# Designing a minibinder for a bacterial protein-tyrosine-phosphatase

The target is a bacterial protein-tyrosine-phosphatase.

Target sequence: MTRILFVCLGNICRSPMAEYLCRKMAAEQGIPLLTASAGTSGWHDGEGMHCGTAEVLESAGIAGNGFVSRQVRRSDFEDYDYLLAMDADNLAELERLFGRHPQKIFLITDLLADAAYDHVPDPWYTGRFNQTRDILTACCRVLLARLAAGQPLRSPSGEAAAGP

Starting binder sequence: GLSPEEEDELKKLAHRAIFGYDQFSFAINKAYEKRKNGLSNKEEDEKDEKKIKRLFKTFIIRLTLLILYIIFLASQ

Here is the predicted structure of the unmutated complex.
């Protein structure tokens, strides 16, 4: 069973949304998947998710009660097959902690074709929780299609010149 | 100057207070929009009021903890 950690800054808006949306979508398609989320900061450890995220999930029939935010920990590298960042700052922090692993640790929006998005917008600043939902839903749709096809989430072909 | 540990704790307390205020403000705005658009009833208004009171109490507690920590730092 594939194990995915979604990572944003505070683990209150974007990554909890991704965790729960992807889990529901996987269950609807019968795809075995473990999802979790964490923040690059520990500032919100022990918090629940943002009310706006909870509303998005509730409108999709997803109960988010019981969610507790946490910071990324060193064991996450071993415990998850993929660590998916919401933006470049999240990715940079993951790479600082774990090194560069472009097939395991990458931007979730890299799943979308032709640079449709270069990050998941932070609704803390935009106020647009539905926009963030729509982007994450599109990312999760591609993610699940690749898992169902038995494919890796990130192709190694783009990194062929890096050497072993 | 603050030690790295003191600076981190101050940031944590500040972020938690700011988040508490944001949750409170978000809940008020959503309740207002529902009433303005005719999408609320007595049961929903009571539920919203209970949530808003809880969020306000949380924010006040967090703000108080932040202020107390600042006073502690100033006393050193």

All structures and binding effects described here come from computer modelling, not from measurement.

## Arg16Leu

The starting binder is the first template. Its Arg16, on the first helix, hydrogen-bonds to the backbone of target Trp43 and Asp45. Is the Arg16Leu mutant predicted to strengthen or weaken binding?

It is predicted to weaken it greatly, and no reliable bound arrangement emerges. Leucine's side chain cannot donate hydrogen bonds, so the binder probably loses its hold on this target loop.

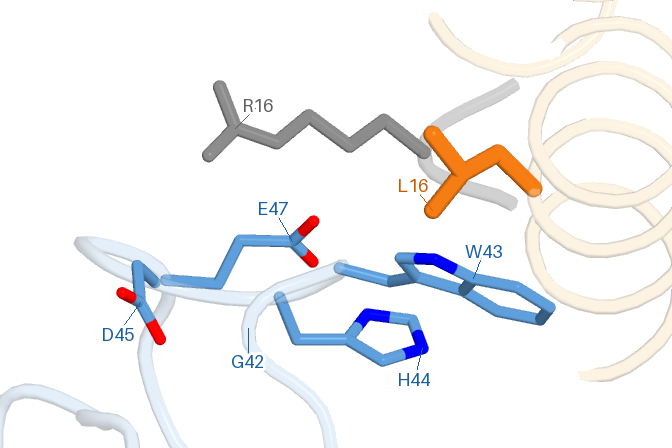
Arg16Leu beside target Trp43, His44, Asp45 and Glu47, with the old side chain in gray, the new one in orange and target residues in blue. Dashes in these pictures mark polar contacts in a single prediction; the description keeps to bonds found in a majority of the models.

## Phe19Glu

One turn along the helix, binder Phe19 nestles among target Ile12, His44, Glu47, His50 and Trp124. How does Phe19Glu change affinity for the target?

It probably lowers it sharply, and the binder's placement becomes uncertain. Glutamate likely fails to fill a site suited to an aromatic ring, while bringing negative charge close to target Glu47.

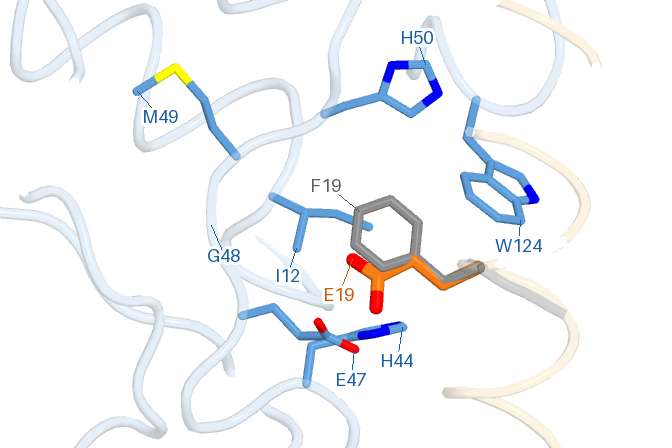
Phe19Glu, overlaid on the template's pose, among target Ile12, His44, Glu47, His50 and Trp124.

## Asp22Pro and Lys30Glu

Binder Asp22 hydrogen-bonds to target His50 and rests against Trp124, while binder Lys30 forms a salt bridge with target Glu55. What consequence do Asp22Pro and Lys30Glu together have for binding?

Predicted binding becomes much weaker, with no convincing complex. Proline may distort the helix, and glutamate may repel target Glu55, but the two effects cannot be separated.

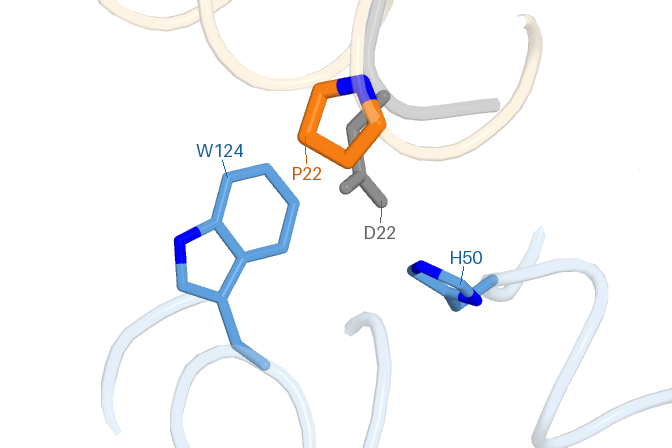
Asp22Pro, overlaid on the template's pose, near target His50 and Trp124.

## Gln23Tyr

Binder Gln23 lies against target His50 and Cys51 and hydrogen-bonds to the backbone of the latter. What is the expected binding outcome of Gln23Tyr?

Binding is probably greatly diminished, and the mutant finds no dependable position on the target. A bulky, rigid ring seems unable to reproduce glutamine's close approach to the backbone.

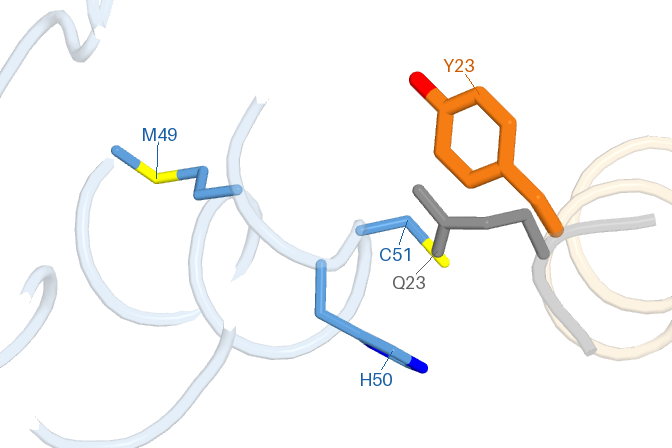
Gln23Tyr beside target Met49, His50 and Cys51.

## Gln23Tyr and Lys30Pro

In the template, Gln23 bonds to the backbone of target Cys51, and Lys30 pairs with target Glu55. How does combining Gln23Tyr with Lys30Pro alter the way the binder recognises the target?

Modelled recognition worsens severely, again without a trustworthy pose. Proline removes the positive charge and tends to disrupt helices, but tyrosine alone already causes a large loss, so this says little about position 30.

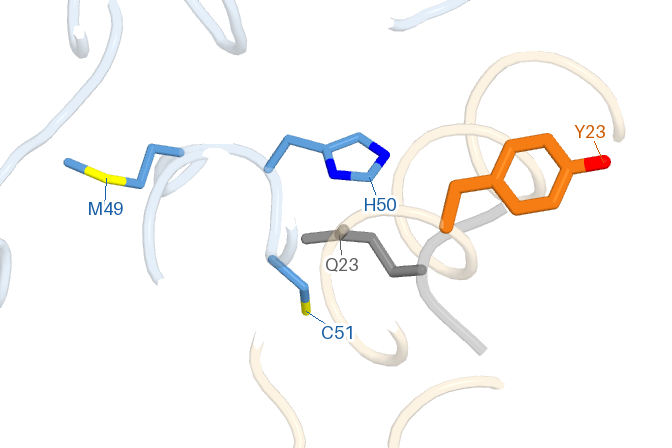
Gln23Tyr, overlaid on the template's pose, near target Met49, His50 and Cys51.

## Phe19Arg

The ring of binder Phe19 touches both nonpolar and polar target residues, including Ile12, Trp124 and Glu47. What happens to affinity when Phe19Arg is introduced?

Predicted affinity falls steeply, and the model cannot place the binder with confidence. Arginine might in principle pair with target Glu47, yet both charges fare poorly here, suggesting that the site depends on the ring's shape and hydrophobic surface.

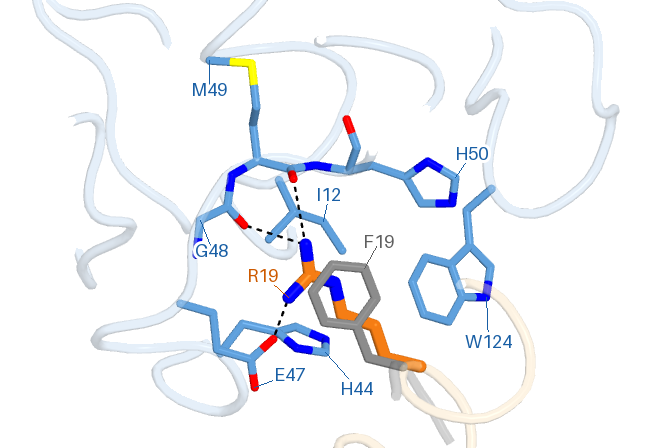
Phe19Arg among target Ile12, His44, Glu47, His50 and Trp124.

## Gly20Trp

Binder Gly20, on the first helix, has no side chain and makes no lasting contact with the target. Is Gly20Trp predicted to strengthen or weaken binding?

It is predicted to strengthen it. The tryptophan lies against target Glu47 and hydrogen-bonds to it, and binder Arg16 now touches that glutamate too. The indole ring probably helps by filling unused space while offering an NH donor. This mutant becomes the template.

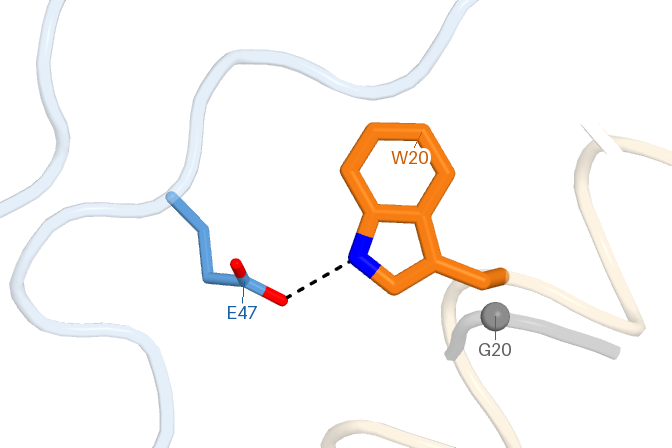
Gly20Trp beside target Glu47.

## Arg62Glu

Binder Arg62 reaches from the second helix to form a salt bridge with target Glu47. How does Arg62Glu change affinity for the target?

It probably lowers it a great deal, leaving the binding mode unresolved. Reversing the charge likely replaces attraction with repulsion between two glutamates.

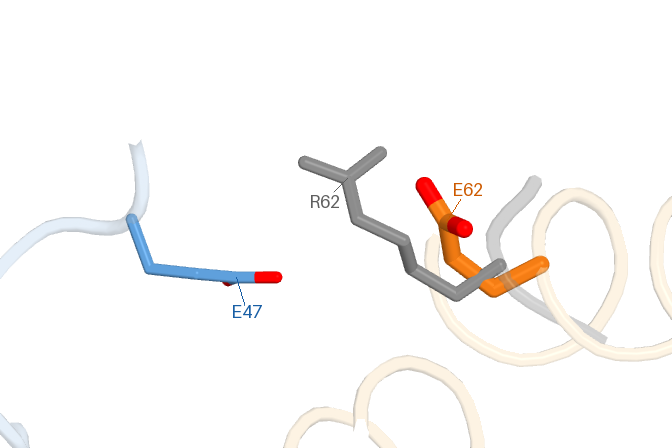
Arg62Glu near target Glu47.

## Lys11His and Phe26Leu

On the binder's first helix, Lys11 has no persistent target contact, whereas Phe26 touches target His50, Cys51, Gly52 and Phe129. What consequence do Lys11His and Phe26Leu have for binding?

Binding becomes stronger in the prediction. His11 settles against target Trp43, and Leu26 against target Cys51 and Glu55. Elsewhere, binder Asp8 gains a hydrogen bond to Trp43, binder His15 reaches Trp124 and binder Phe19 reaches Gly48. The binder also gives up the packing of its Asp22 on Trp124 and its Gln23 on His50, along with its Arg62 salt bridge, which thus appears dispensable.

Such scattered changes suggest that the helix reseats itself, though neither mutation can be credited alone. Both pass into the template.

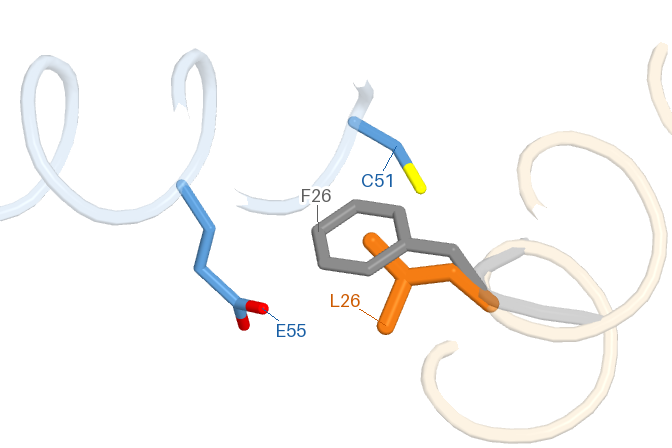
Phe26Leu near target Cys51 and Glu55, with the previous binder overlaid on the mutant's pose.

## Asp8Asn and Arg16Ala

Binder Asp8 now hydrogen-bonds to target Trp43. Binder Arg16 bonds to the backbone of target Trp43 and Asp45 and lies against His44 and Glu47. What is the expected binding outcome of Asp8Asn with Arg16Ala?

Binding is probably much diminished, and no credible complex forms. Alanine lacks arginine's reach and donors, a plausible cause given Arg16Leu, although losing the charge at position 8 may contribute.

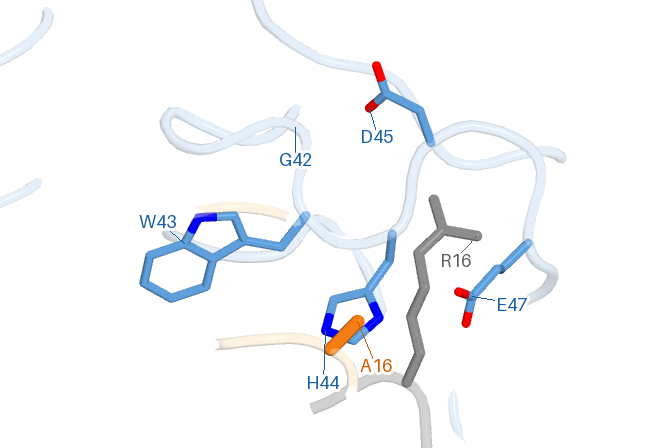
Arg16Ala beside target Trp43, His44, Asp45 and Glu47.

## Asp8Asn and Asp22Arg

These two binder aspartates hydrogen-bond to target Trp43 and His50 respectively, and Asp22 also presses against that histidine. How do Asp8Asn and Asp22Arg alter recognition of the target?

Predicted recognition worsens drastically, with the docking left in doubt. Arginine is much longer than aspartate and cannot accept a hydrogen bond through its side chain, so it may suit target His50 poorly. The share due to Asp8Asn remains unknown.

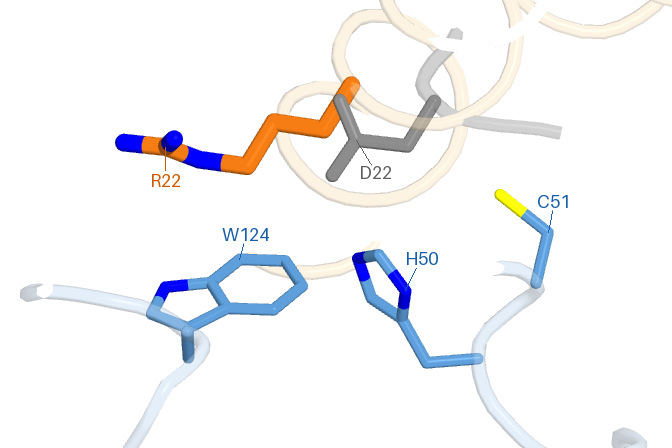
Asp22Arg near target His50, Cys51 and Trp124.

## Leu26His

Binder Leu26 rests against target Cys51 and Glu55, at the start of a target helix. What happens to affinity when Leu26His is introduced?

Computed affinity rises. Histidine keeps both contacts and adds a hydrogen bond to target Glu55, while binder Gln23 gains one to the backbone of target Met49. A compact polar ring probably suits this acidic neighbour better than a pure hydrocarbon does. His26 joins the template.

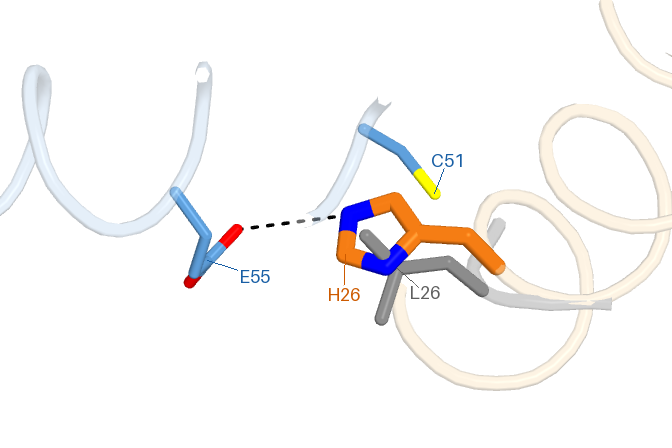
Leu26His beside target Cys51 and Glu55.

## Gln23Arg

Binder Gln23 now hydrogen-bonds to the backbone of target Met49 and Cys51 and nestles against His50 and Cys51. Is Gln23Arg predicted to strengthen or weaken binding?

It is predicted to weaken it. Arginine only grazes target Gly48, Met49 and Cys51. Binder Phe19 also stops packing against target His50, and binder Trp20 against target Glu47. The longer side chain apparently misses the backbone bonds and unsettles its neighbours.

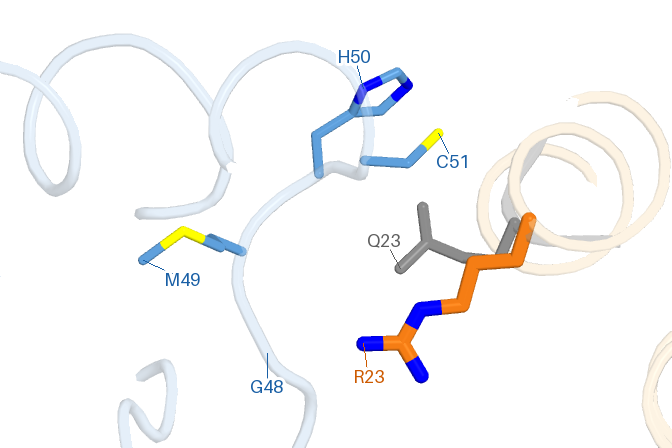
Gln23Arg near target Gly48, Met49, His50 and Cys51.

## His26Arg

Binder His26 touches target Cys51 and Glu55 and hydrogen-bonds to the glutamate. How does His26Arg change affinity for the target?

It probably lowers it substantially. Yet arginine touches the same residues and forms a salt bridge with target Glu55, so the contacts do not explain the loss. An attractive charge pair is no guarantee of a better design.

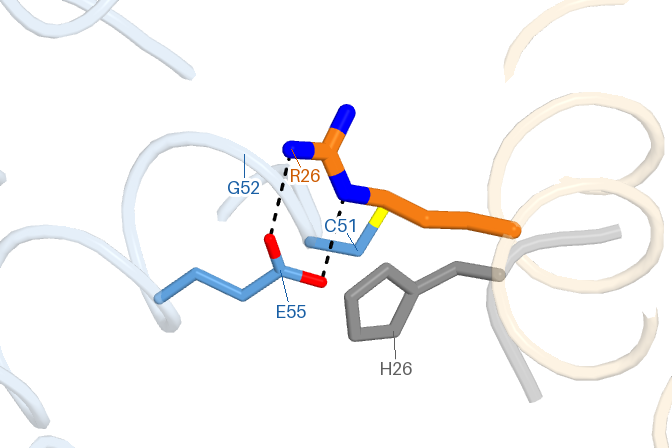
His26Arg beside target Cys51, Gly52 and Glu55.

## Arg16Ile and Asp22Glu

Binder Arg16 bonds to the backbone of target Trp43 and Asp45, touches His44 and now forms a salt bridge with Glu47. Binder Asp22 lies against target His50 and hydrogen-bonds to it. What consequence do Arg16Ile and Asp22Glu have for binding?

Modelled binding becomes weaker. Ile16 touches target Trp43 and His44 without any polar bonds, and Glu22 keeps the hydrogen bond to target His50 but not the packing. Binder His15 gains hydrogen bonds to target His44 and Trp124, while binder Asp8 loses its bond to Trp43 and binder Phe19 leaves Gly48. The gains seemingly fail to replace arginine's network, though either mutation could contribute to the decline.

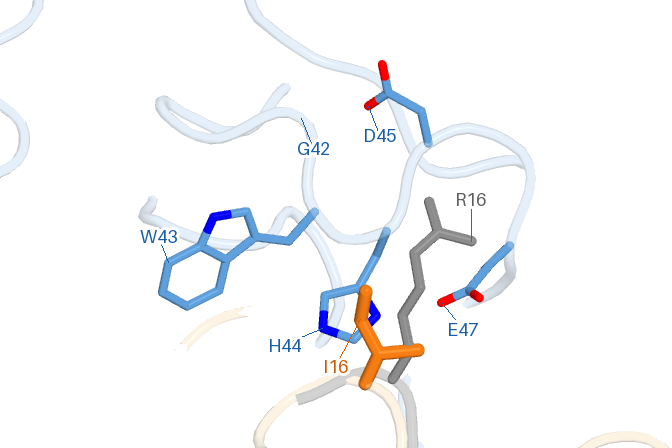
Arg16Ile beside target Trp43, His44, Asp45 and Glu47.

## Gln23Lys

The amide of binder Gln23 links the first helix to the backbone of target Met49 and Cys51. What is the expected binding outcome of Gln23Lys?

Binding is probably diminished. Lysine merely brushes target Cys51, and binder Phe19 loses contact with target His50. Together with tyrosine and arginine, this suggests that the site needs glutamine's length and its ability both to donate and to accept hydrogen bonds.

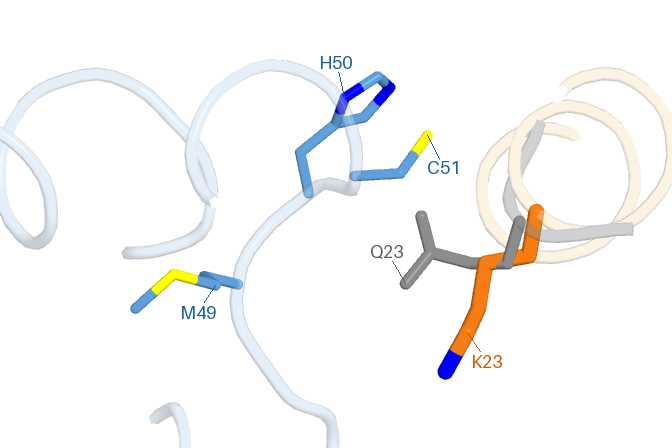
Gln23Lys near target Met49, His50 and Cys51.

## Asp22Gly

Binder Asp22 holds target His50 through a hydrogen bond and close packing. How does Asp22Gly alter the way the binder recognises the target?

Recognition is predicted to worsen considerably. Glycine makes only faint contact with target Cys51, and binder Phe19 no longer reaches target Gly48. The lost bond to His50 is a likely cause, and glycine may also loosen the helix.

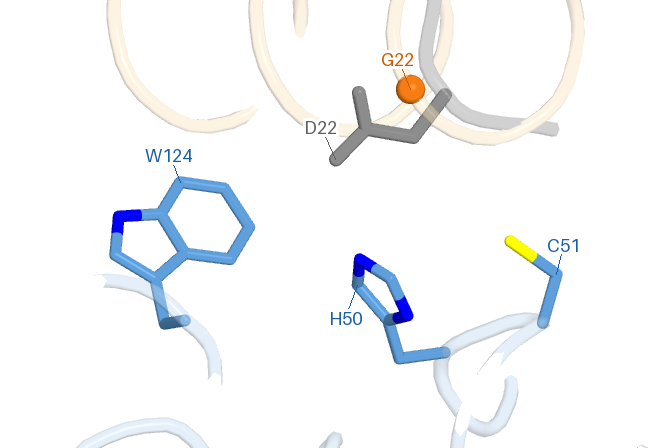
Asp22Gly near target His50, Cys51 and Trp124.

## His15Tyr and Phe19Asn

Binder His15 touches target Trp43 and Trp124. Binder Phe19 is surrounded by target Ile12, His44, Trp124 and the stretch from Glu47 to His50. What happens to affinity when His15Tyr and Phe19Asn are introduced?

Expected affinity falls heavily, and the model settles on no reliable pose. Small, polar asparagine probably leaves the phenylalanine site underfilled, in keeping with the other replacements there. The tyrosine's own effect cannot be judged.

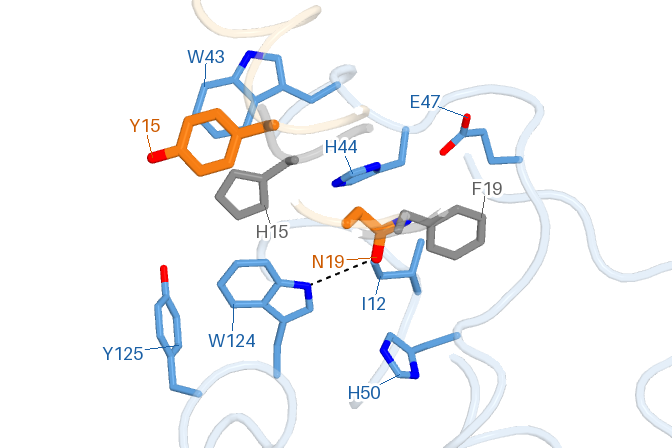
His15Tyr and Phe19Asn among target Ile12, Trp43, His44, Glu47, His50, Trp124 and Tyr125.

## What the target wants from a binder

The best design is the template reached with Leu26His, which differs from the start by Lys11His, Gly20Trp and Phe26His. Its interface is modelled with confidence, and it is predicted to bind far better than the starting binder.

Final binder sequence: GLSPEEEDELHKLAHRAIFWYDQFSHAINKAYEKRKNGLSNKEEDEKDEKKIKRLFKTFIIRLTLLILYIIFLASQ

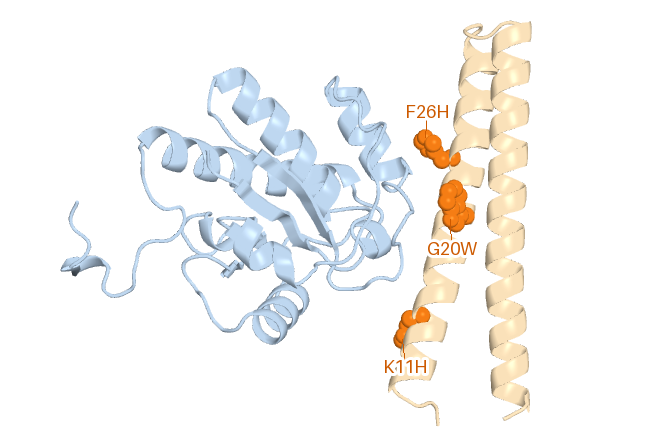
The whole final complex, with the target in pale blue, the binder in pale orange and side chains that differ from the start as orange spheres.

The predictions favor a single binder helix laid along the target's Trp43 to His50 loop, supported by target Trp124 and Glu55. At its centre they favor the aromatic Phe19, flanked by well-matched polar side chains. Binder Arg16 and Gln23 bond to the target's backbone, and binder Asp22 to target His50.

Around this core, they favor rings that can both pack and hydrogen-bond: binder Trp20 against target Glu47, and binder His26 against target Glu55. Binder Asp8, His11, Lys12 and His15 gather around target Trp43, binder His15 and Ile18 touch target Trp124, and binder Lys30 pairs with target Glu55 and Glu58. None of these supporting positions is tested alone, so their preferences are less certain.

In the binder, the predictions disfavor charged or small polar residues at 19, aliphatic residues at 16, glycine at 22, and tyrosine or long basic side chains at 23. They also disfavor arginine at 26 and glutamate at 62. Proline in the contact helix is suspect too, although it appears only alongside other mutations.